Mutations in a nanobody against nitrogen regulatory protein P-II

Target, P-II: MKKIEAIIKPFKLDEVKEALQEVGLQGITVTEAKGFGRQKGHTELYRGAEYVVDFLPKVKVEVVLADENAEAVIEAIRNAAQTGRIGDGKIFVSNVEEVIRIRTGETGLDAI

Starting nanobody: EVQLVESGGGLVQAGGSLRLSCVASGIIIEDDIMAWYRQPPGNERDWVATIHDDKLYYADSVKGRFTVSRDNAKNTLYLQMNSLEPEDTATYYCWDDDNYIWGQGTLVTVSS

Predicted complex (target, then binder):
Amino acid sequence: MKKIEAIIKPFKLDEVKEALQEVGLQGITVTEAKGFGRQKGHTELYRGAEYVVDFLPKVKVEVVLADENAEAVIEAIRNAAQTGRIGDGKIFVSNVEEVIRIRTGETGLDAI
Amino acid sequence: EVQLVESGGGLVQAGGSLRLSCVASGIIIEDDIMAWYRQPPGNERDWVATIHDDKLYYADSVKGRFTVSRDNAKNTLYLQMNSLEPEDTATYYCWDDDNYIWGQGTLVTVSS
Repeated sequence: MKKIEAIIKPFKLDEVKEALQEVGLQGITVTEAKGFGRQKGHTELYRGAEYVVDFLPKVKVEVVLADENAEAVIEAIRNAAQTGRIGDGKIFVSNVEEVIRIRTGETGLDAI
Repeated sequence: EVQLVESGGGLVQAGGSLRLSCVASGIIIEDDIMAWYRQPPGNERDWVATIHDDKLYYADSVKGRFTVSRDNAKNTLYLQMNSLEPEDTATYYCWDDDNYIWGQGTLVTVSS
């Protein structure tokens, strides 16, 4: 089983959701996140408020799925979330040893 | 000096309308990804709307009520807010995603 975590621009969430529905994926978890971004052209000669880059709002989309579905889902997320600009984010892929449905105690693929 | 300056905020009754403006100086915003965010009192800054080329994006909470637009001749981003609700009370910020610049914010208060 794979866990996919995508950190994306907030305004791309609807396009990512639509793309995931098109590949047959319905269950996702969305988390509000903050990302640190370095702005270009920033100098100490600017007024401080104009160049200070704090954490920016981002969205994390999480899904766990069978290994054979991971490539299609990764491509769907990447295509939907990209703008070609700095800050498009990243997709993290990790192995999941076990999934347990809290309500039923079902495990593995039956718990997804 | 590079800056984004919001205006048009104020006190309005529920069901009312406001139009926010964000005038950019020192940069040209015509080709940038531009956005509005809002920070409700005591809360985090939330995404509201984005304009990227000809595409417009909206948070679910404002769809059908808010319209983002851009006047390239005036180097100005707009947010038309209709059917305002008390939950729309926030400081509204203009954001340039290409240059990573925040405006100073304009306060919108919606009374019941």

The target site combined helical Pro10, Phe11, Asp14 and Glu15, strand residues Leu56 and Pro57, and loop residues including Lys9, Gln39, Thr83, Arg85 and Ile86. Binder Ile33, Trp47, Thr50 and Tyr57 gathered around target Phe11, while CDR3 Asp97 and Asp98 formed salt bridges with target Lys9 and Arg85.

All structures and binding outcomes here were computed, not measured. Numbering is sequential along each chain, rather than by an antibody scheme. Every mutation was in the binder, and each mutant was compared with the template, the best design up to that point.

1. Y100T replaced a CDR3 tyrosine that lay against target Gln39, Val53 and Leu56. The bottom line was no real change in predicted binding, and the template stayed. Thr100 gave up that packing but made a backbone-to-backbone hydrogen bond with target Lys40, suggesting that the ring was dispensable.

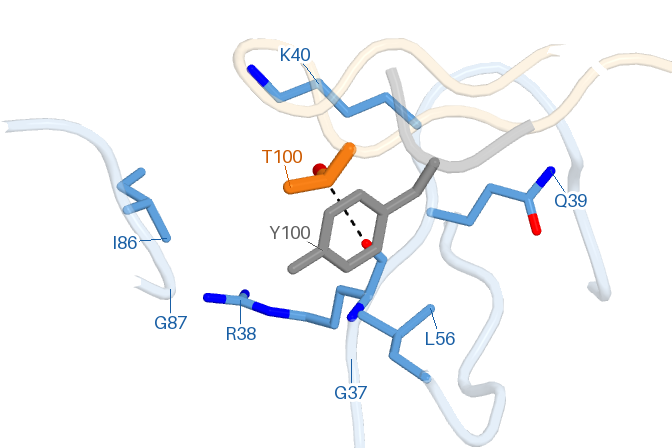
Y100T near target Gln39, Lys40 and Leu56, with the old side chain gray, the new one orange and target residues blue. Throughout, dashed lines are the polar contacts of just the one model drawn; the description keeps to bonds found in a majority of the models.

2. D31N and D97S removed negative charges from CDR1 Asp31, hydrogen-bonded to target Arg85 through a backbone contact, and Asp97, paired with target Lys9. They left the predicted hold looser and were dropped. Asn31 kept its bond, while Ser97 reduced the salt bridge to a hydrogen bond. That was a plausible cost, although neither mutation was tested alone.

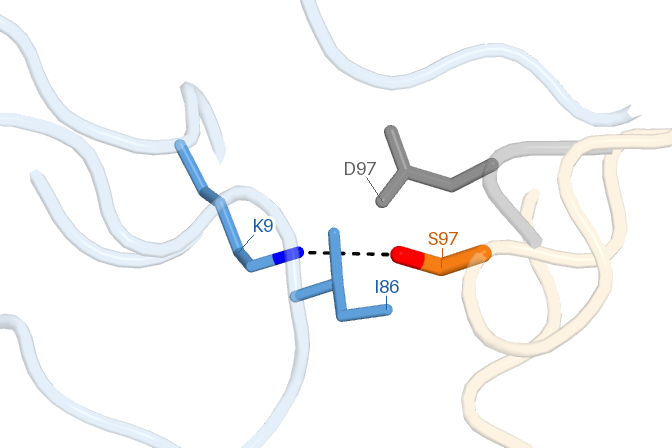
D97S beside target Lys9 and Ile86.

3. Y57R and Y100E changed CDR2 Tyr57, which rested on target Phe11 and hydrogen-bonded to Glu15, along with Tyr100 at target Gln39, Val53 and Leu56. This mutant was predicted to bind less strongly and was set aside. Arg57 formed a salt bridge with Glu15 but left Phe11, and Glu100 met target Leu56 and Ile86. The new charge pair may not have repaid the lost aromatic packing.

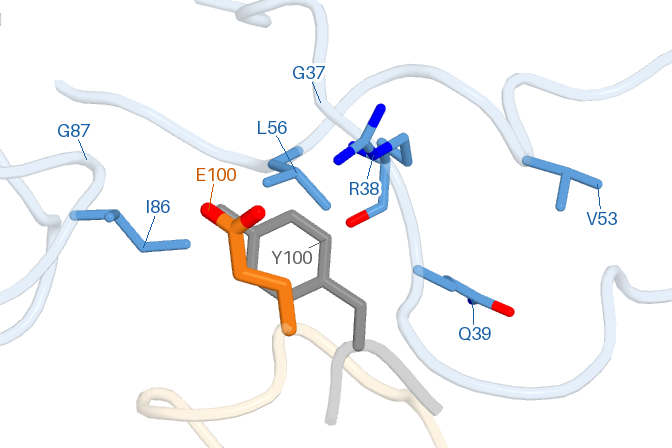
Y100E among target Gln39, Val53, Leu56 and Ile86.

4. Y57Q put an amide in place of the ring contacting target Phe11 and Glu15. In the model, the target found this an essentially unchanged partner, so the template stood. Gln57 hydrogen-bonded to Glu15 and the Phe11 backbone. The pose shifted, bringing binder Asp97 against Phe11 and Tyr100 against target Ile86, which perhaps compensated for the ring.

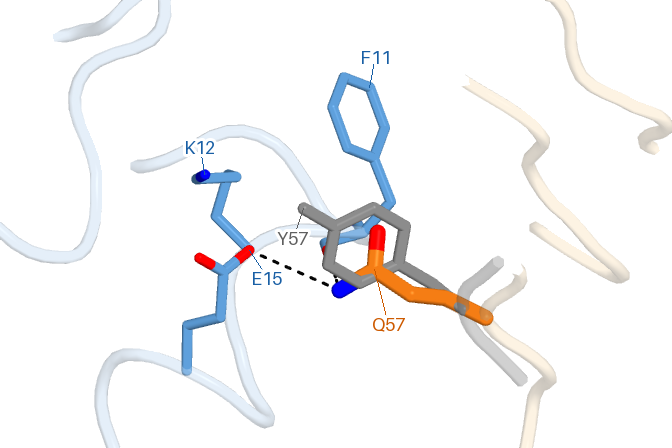
Y57Q beside target Phe11, Lys12 and Glu15.

5. I33A shortened a CDR1 residue nestled among target Phe11, Thr83 and Arg85, while I101F enlarged a CDR3 residue with no consistent target contact. Predicted binding weakened sharply, and both were discarded. The model could not place this binder reliably. A cavity at position 33 was a reasonable suspect, but Phe101 could also have contributed.

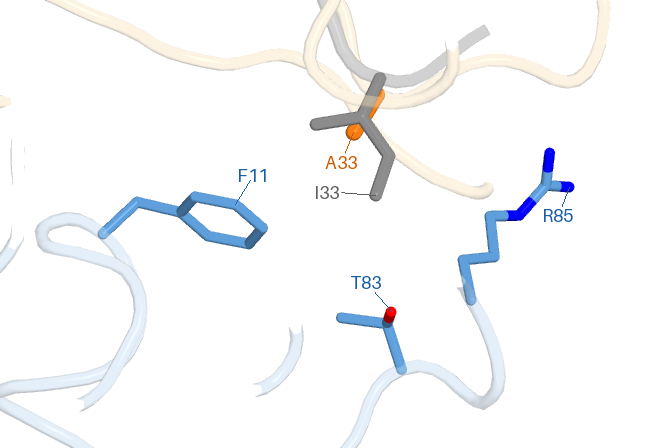
I33A with target Phe11, Thr83 and Arg85.

6. Y57F removed the hydroxyl from the tyrosine at target Phe11 and Glu15. Per the model, binding moved neither up nor down, and tyrosine was retained. Phe57 packed against both residues without the hydrogen bond, implying that the hydroxyl added little.

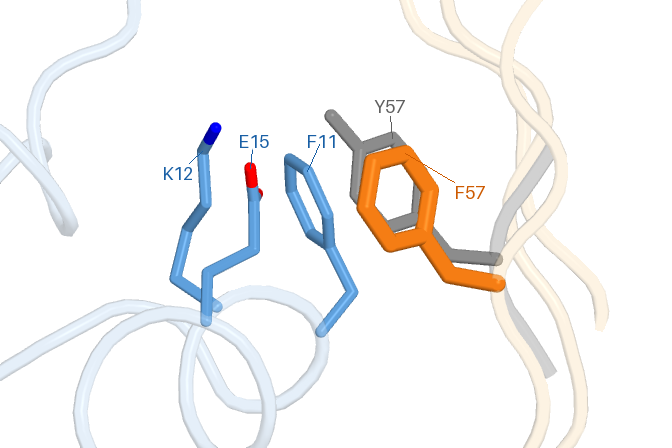
Y57F next to target Phe11 and Glu15.

7. N99K and Y100A changed CDR3 Asn99, which had no steady contact, and Tyr100, which touched target Gln39, Val53 and Leu56. The net result was improved predicted binding, and this mutant became the template. Ala100 retained only Gln39, and Lys99 found no lasting partner. The contacts did not explain the gain or assign it to either mutation.

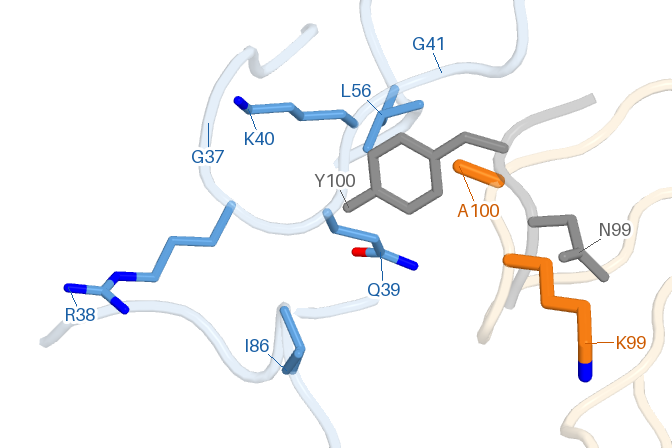
Y100A and N99K near target Gln39, Lys40 and Leu56.

8. Y57R and A100R placed positive charges where Tyr57 met target Phe11 and Glu15 and Ala100 met target Gln39. The modelled grip loosened, and neither was kept. Arg57 only grazed its neighbours. Arg100 made hydrogen bonds to the backbones of target Lys40 and Ile86 but came close to positively charged Lys9. The pose moved, separating binder His52 from target Thr83. Both repulsion and lost packing may have counted.

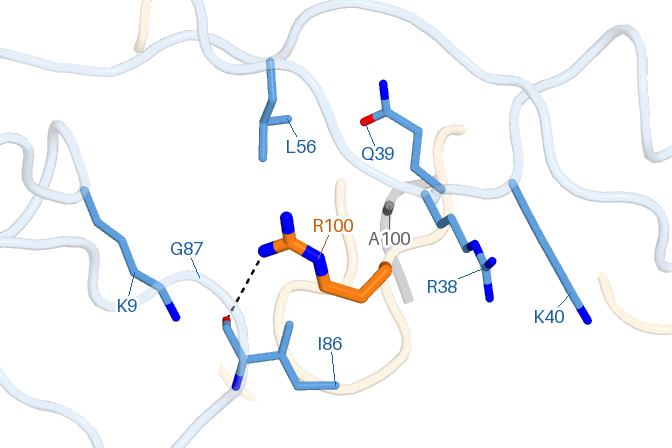
A100R among target Lys9, Gln39, Lys40 and Ile86.

9. Y57E exchanged the ring at target Phe11 and Glu15 for a carboxylate. This binder was predicted to bind much less strongly and was rejected. No trustworthy pose emerged. Glutamate probably both sacrificed packing and faced repulsion from target Asp14 and Glu15.

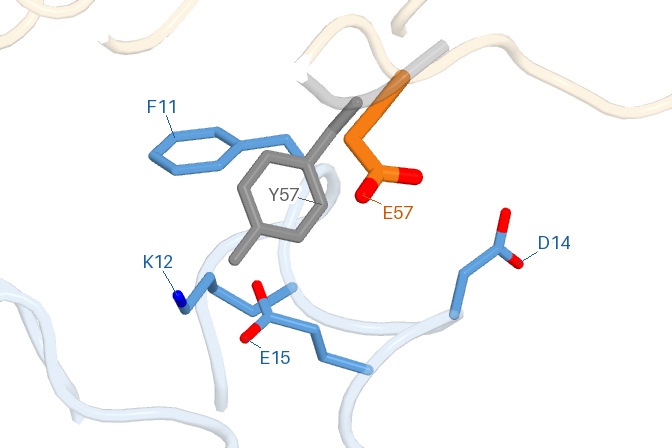
Y57E with target Phe11, Asp14 and Glu15.

10. Y57Q again replaced the tyrosine at target Phe11 and Glu15, now on the Lys99/Ala100 template. The target found it a far looser partner in the model, and Tyr57 stayed. Gln57 contacted Phe11 and its backbone but no longer bonded to Glu15, and the binder shifted, taking His52 off target Thr83. Given mutant 4, tolerance of glutamine apparently depended on the CDR3 sequence.

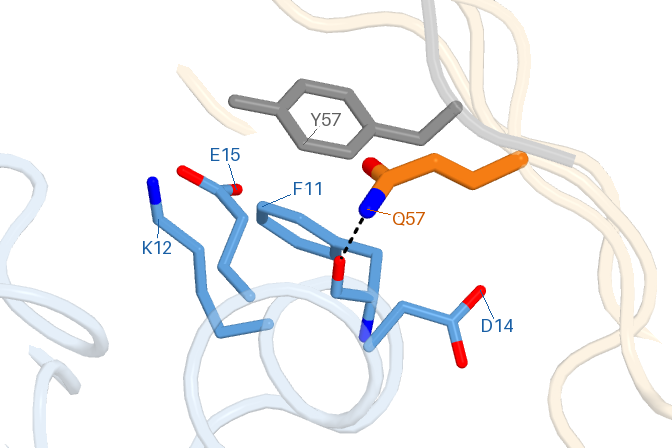
Y57Q near target Phe11, Asp14 and Glu15.

11. Y57K substituted a flexible cation for the same ring at target Phe11 and Glu15. Computed binding weakened greatly, leaving the template in place. Lys57 merely brushed target Phe11, Asp14 and Glu15, and the altered pose again lost the contact between binder His52 and target Thr83. Complementary charge seemed a poor substitute for a ring.

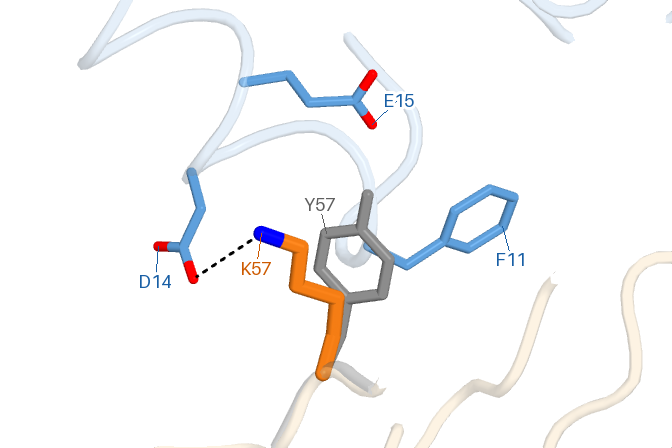
Y57K near target Phe11, Asp14 and Glu15, with the old binder laid onto the new pose.

12. D53E lengthened a CDR2 acid that scarcely reached target Arg85. Predicted binding stayed about level, and the mutation was not adopted. Glu53 remained just as peripheral, so the extra methylene evidently bought no salt bridge.

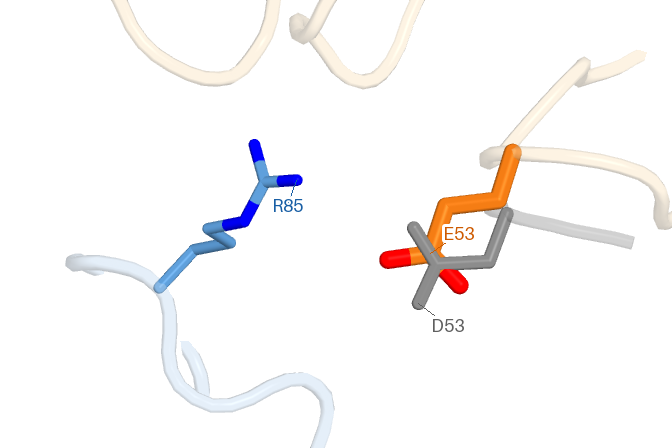
D53E near target Arg85.

13. H52W enlarged the CDR2 ring resting on target Thr83. The outcome was better predicted binding, and this became the template. Trp52 had the same partner, but its broader, more hydrophobic indole probably covered that surface more fully.

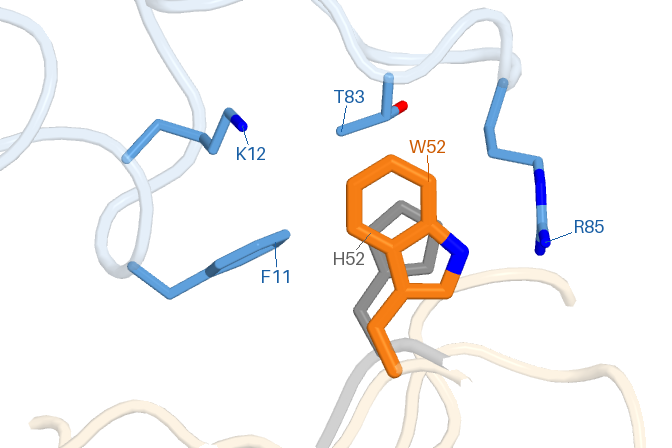
H52W beside target Phe11, Thr83 and Arg85.

14. W52Y and Y57F altered Trp52 on target Thr83 and Tyr57, which in this template packed only on target Phe11. They left the predicted hold weaker and were not carried forward. Tyr52 touched target Phe11, Thr83 and Arg85 and bonded to the Thr83 backbone, while Phe57 stayed on Phe11. However, the pose shifted and binder Asp97 lost a hydrogen bond to target Gln39. Since Y57F had been neutral earlier, losing the indole was the likelier cause, though unproven.

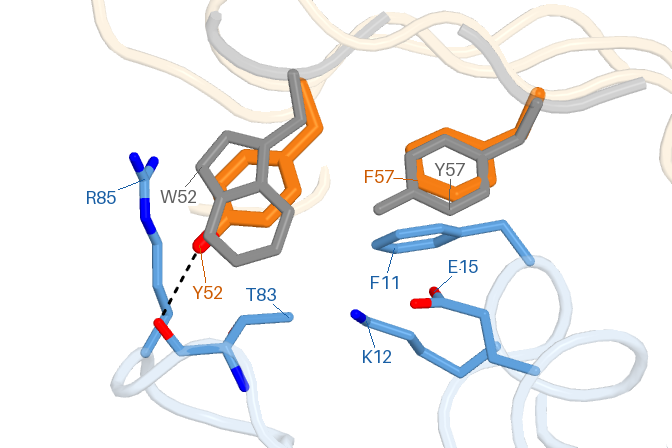
W52Y and Y57F around target Phe11, Glu15, Thr83 and Arg85.

15. I101Q made polar a CDR3 residue in marginal contact with target His42. The mutant was predicted to bind about as strongly, and Ile101 remained. Gln101 hydrogen-bonded to target Glu44, but such a bond at the rim may only have replaced one to water.

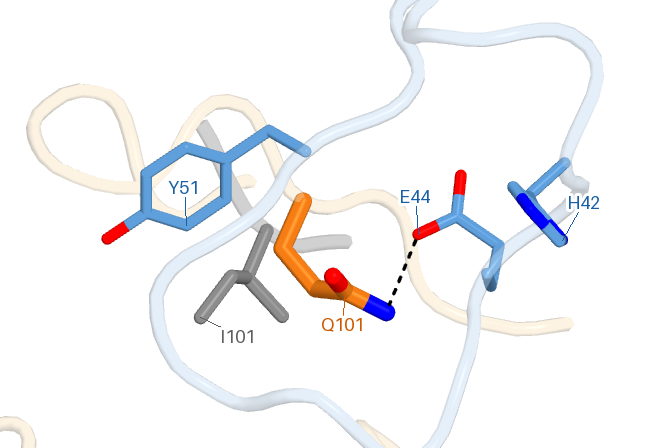
I101Q near target His42, Glu44 and Tyr51.

16. Y58R and A100E changed CDR2 Tyr58, which skimmed target Asp14, and Ala100, now against target Gln39 and Lys40. The model made this a tighter partner for the target, and both were kept. Arg58 had no stable contact, whereas Glu100 packed against target Gln39, Leu56 and Ile86. Binder Trp95 gained target Pro57, and Trp102 bonded to the backbone of target Phe55, although the Lys63 salt bridge to target Asp14 and the Asp97 bonds to target Gln39 disappeared. Better seating of CDR3 was a possible explanation, but neither mutation was isolated.

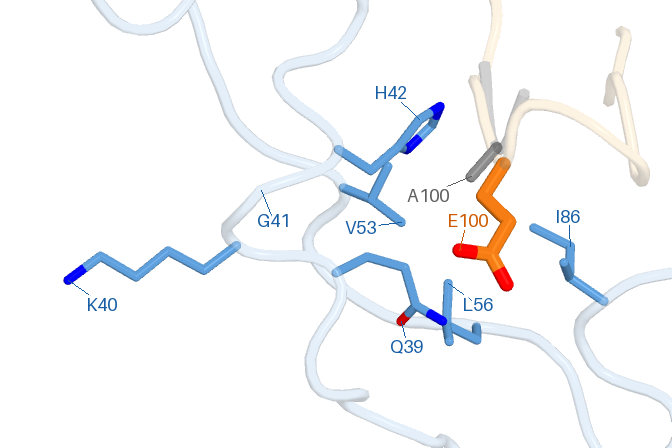
A100E among target Gln39, Lys40, Leu56 and Ile86.

Mutant 16 was the best design overall, carrying H52W, Y58R, N99K and Y100E relative to the start. Its predicted binding was far better than the starting nanobody's, and its interface was modelled with confidence.

Final nanobody: EVQLVESGGGLVQAGGSLRLSCVASGIIIEDDIMAWYRQPPGNERDWVATIWDDKLYRADSVKGRFTVSRDNAKNTLYLQMNSLEPEDTATYYCWDDDKEIWGQGTLVTVSS

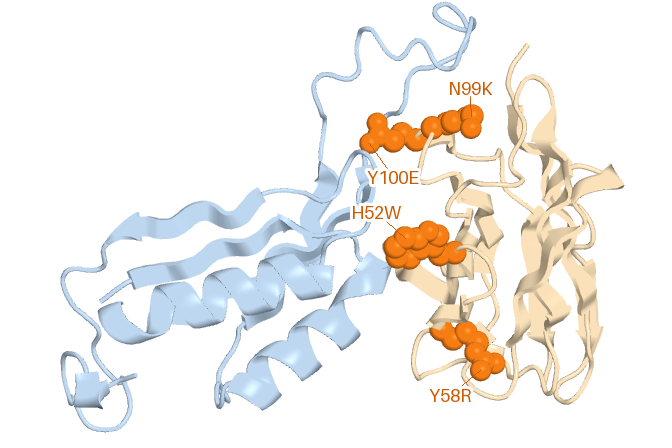
The final complex, with the target pale blue, the binder pale orange and side chains that differ from the start as orange spheres.

The predictions favored hydrophobic cover over target Phe11 and Thr83, supplied by binder Ile33, Trp47, Thr50, Trp52 and an aromatic ring at 57. Tryptophan at 52 was the only gain traced to a single mutation. The best design also kept Asp97 and Asp98 opposite target Lys9 and Arg85, and set Tyr37, Trp95 and Trp102 against the Phe55–Pro57 stretch of the target. Position 100 needed no ring, with alanine and glutamate each appearing in improved mutants.

The predictions argued against charge at 57 and showed glutamine there to be unreliable. More tentatively, because these came in pairs, they disfavored shrinking Ile33, neutralizing Asp97 and placing arginine at 100 near target Lys9.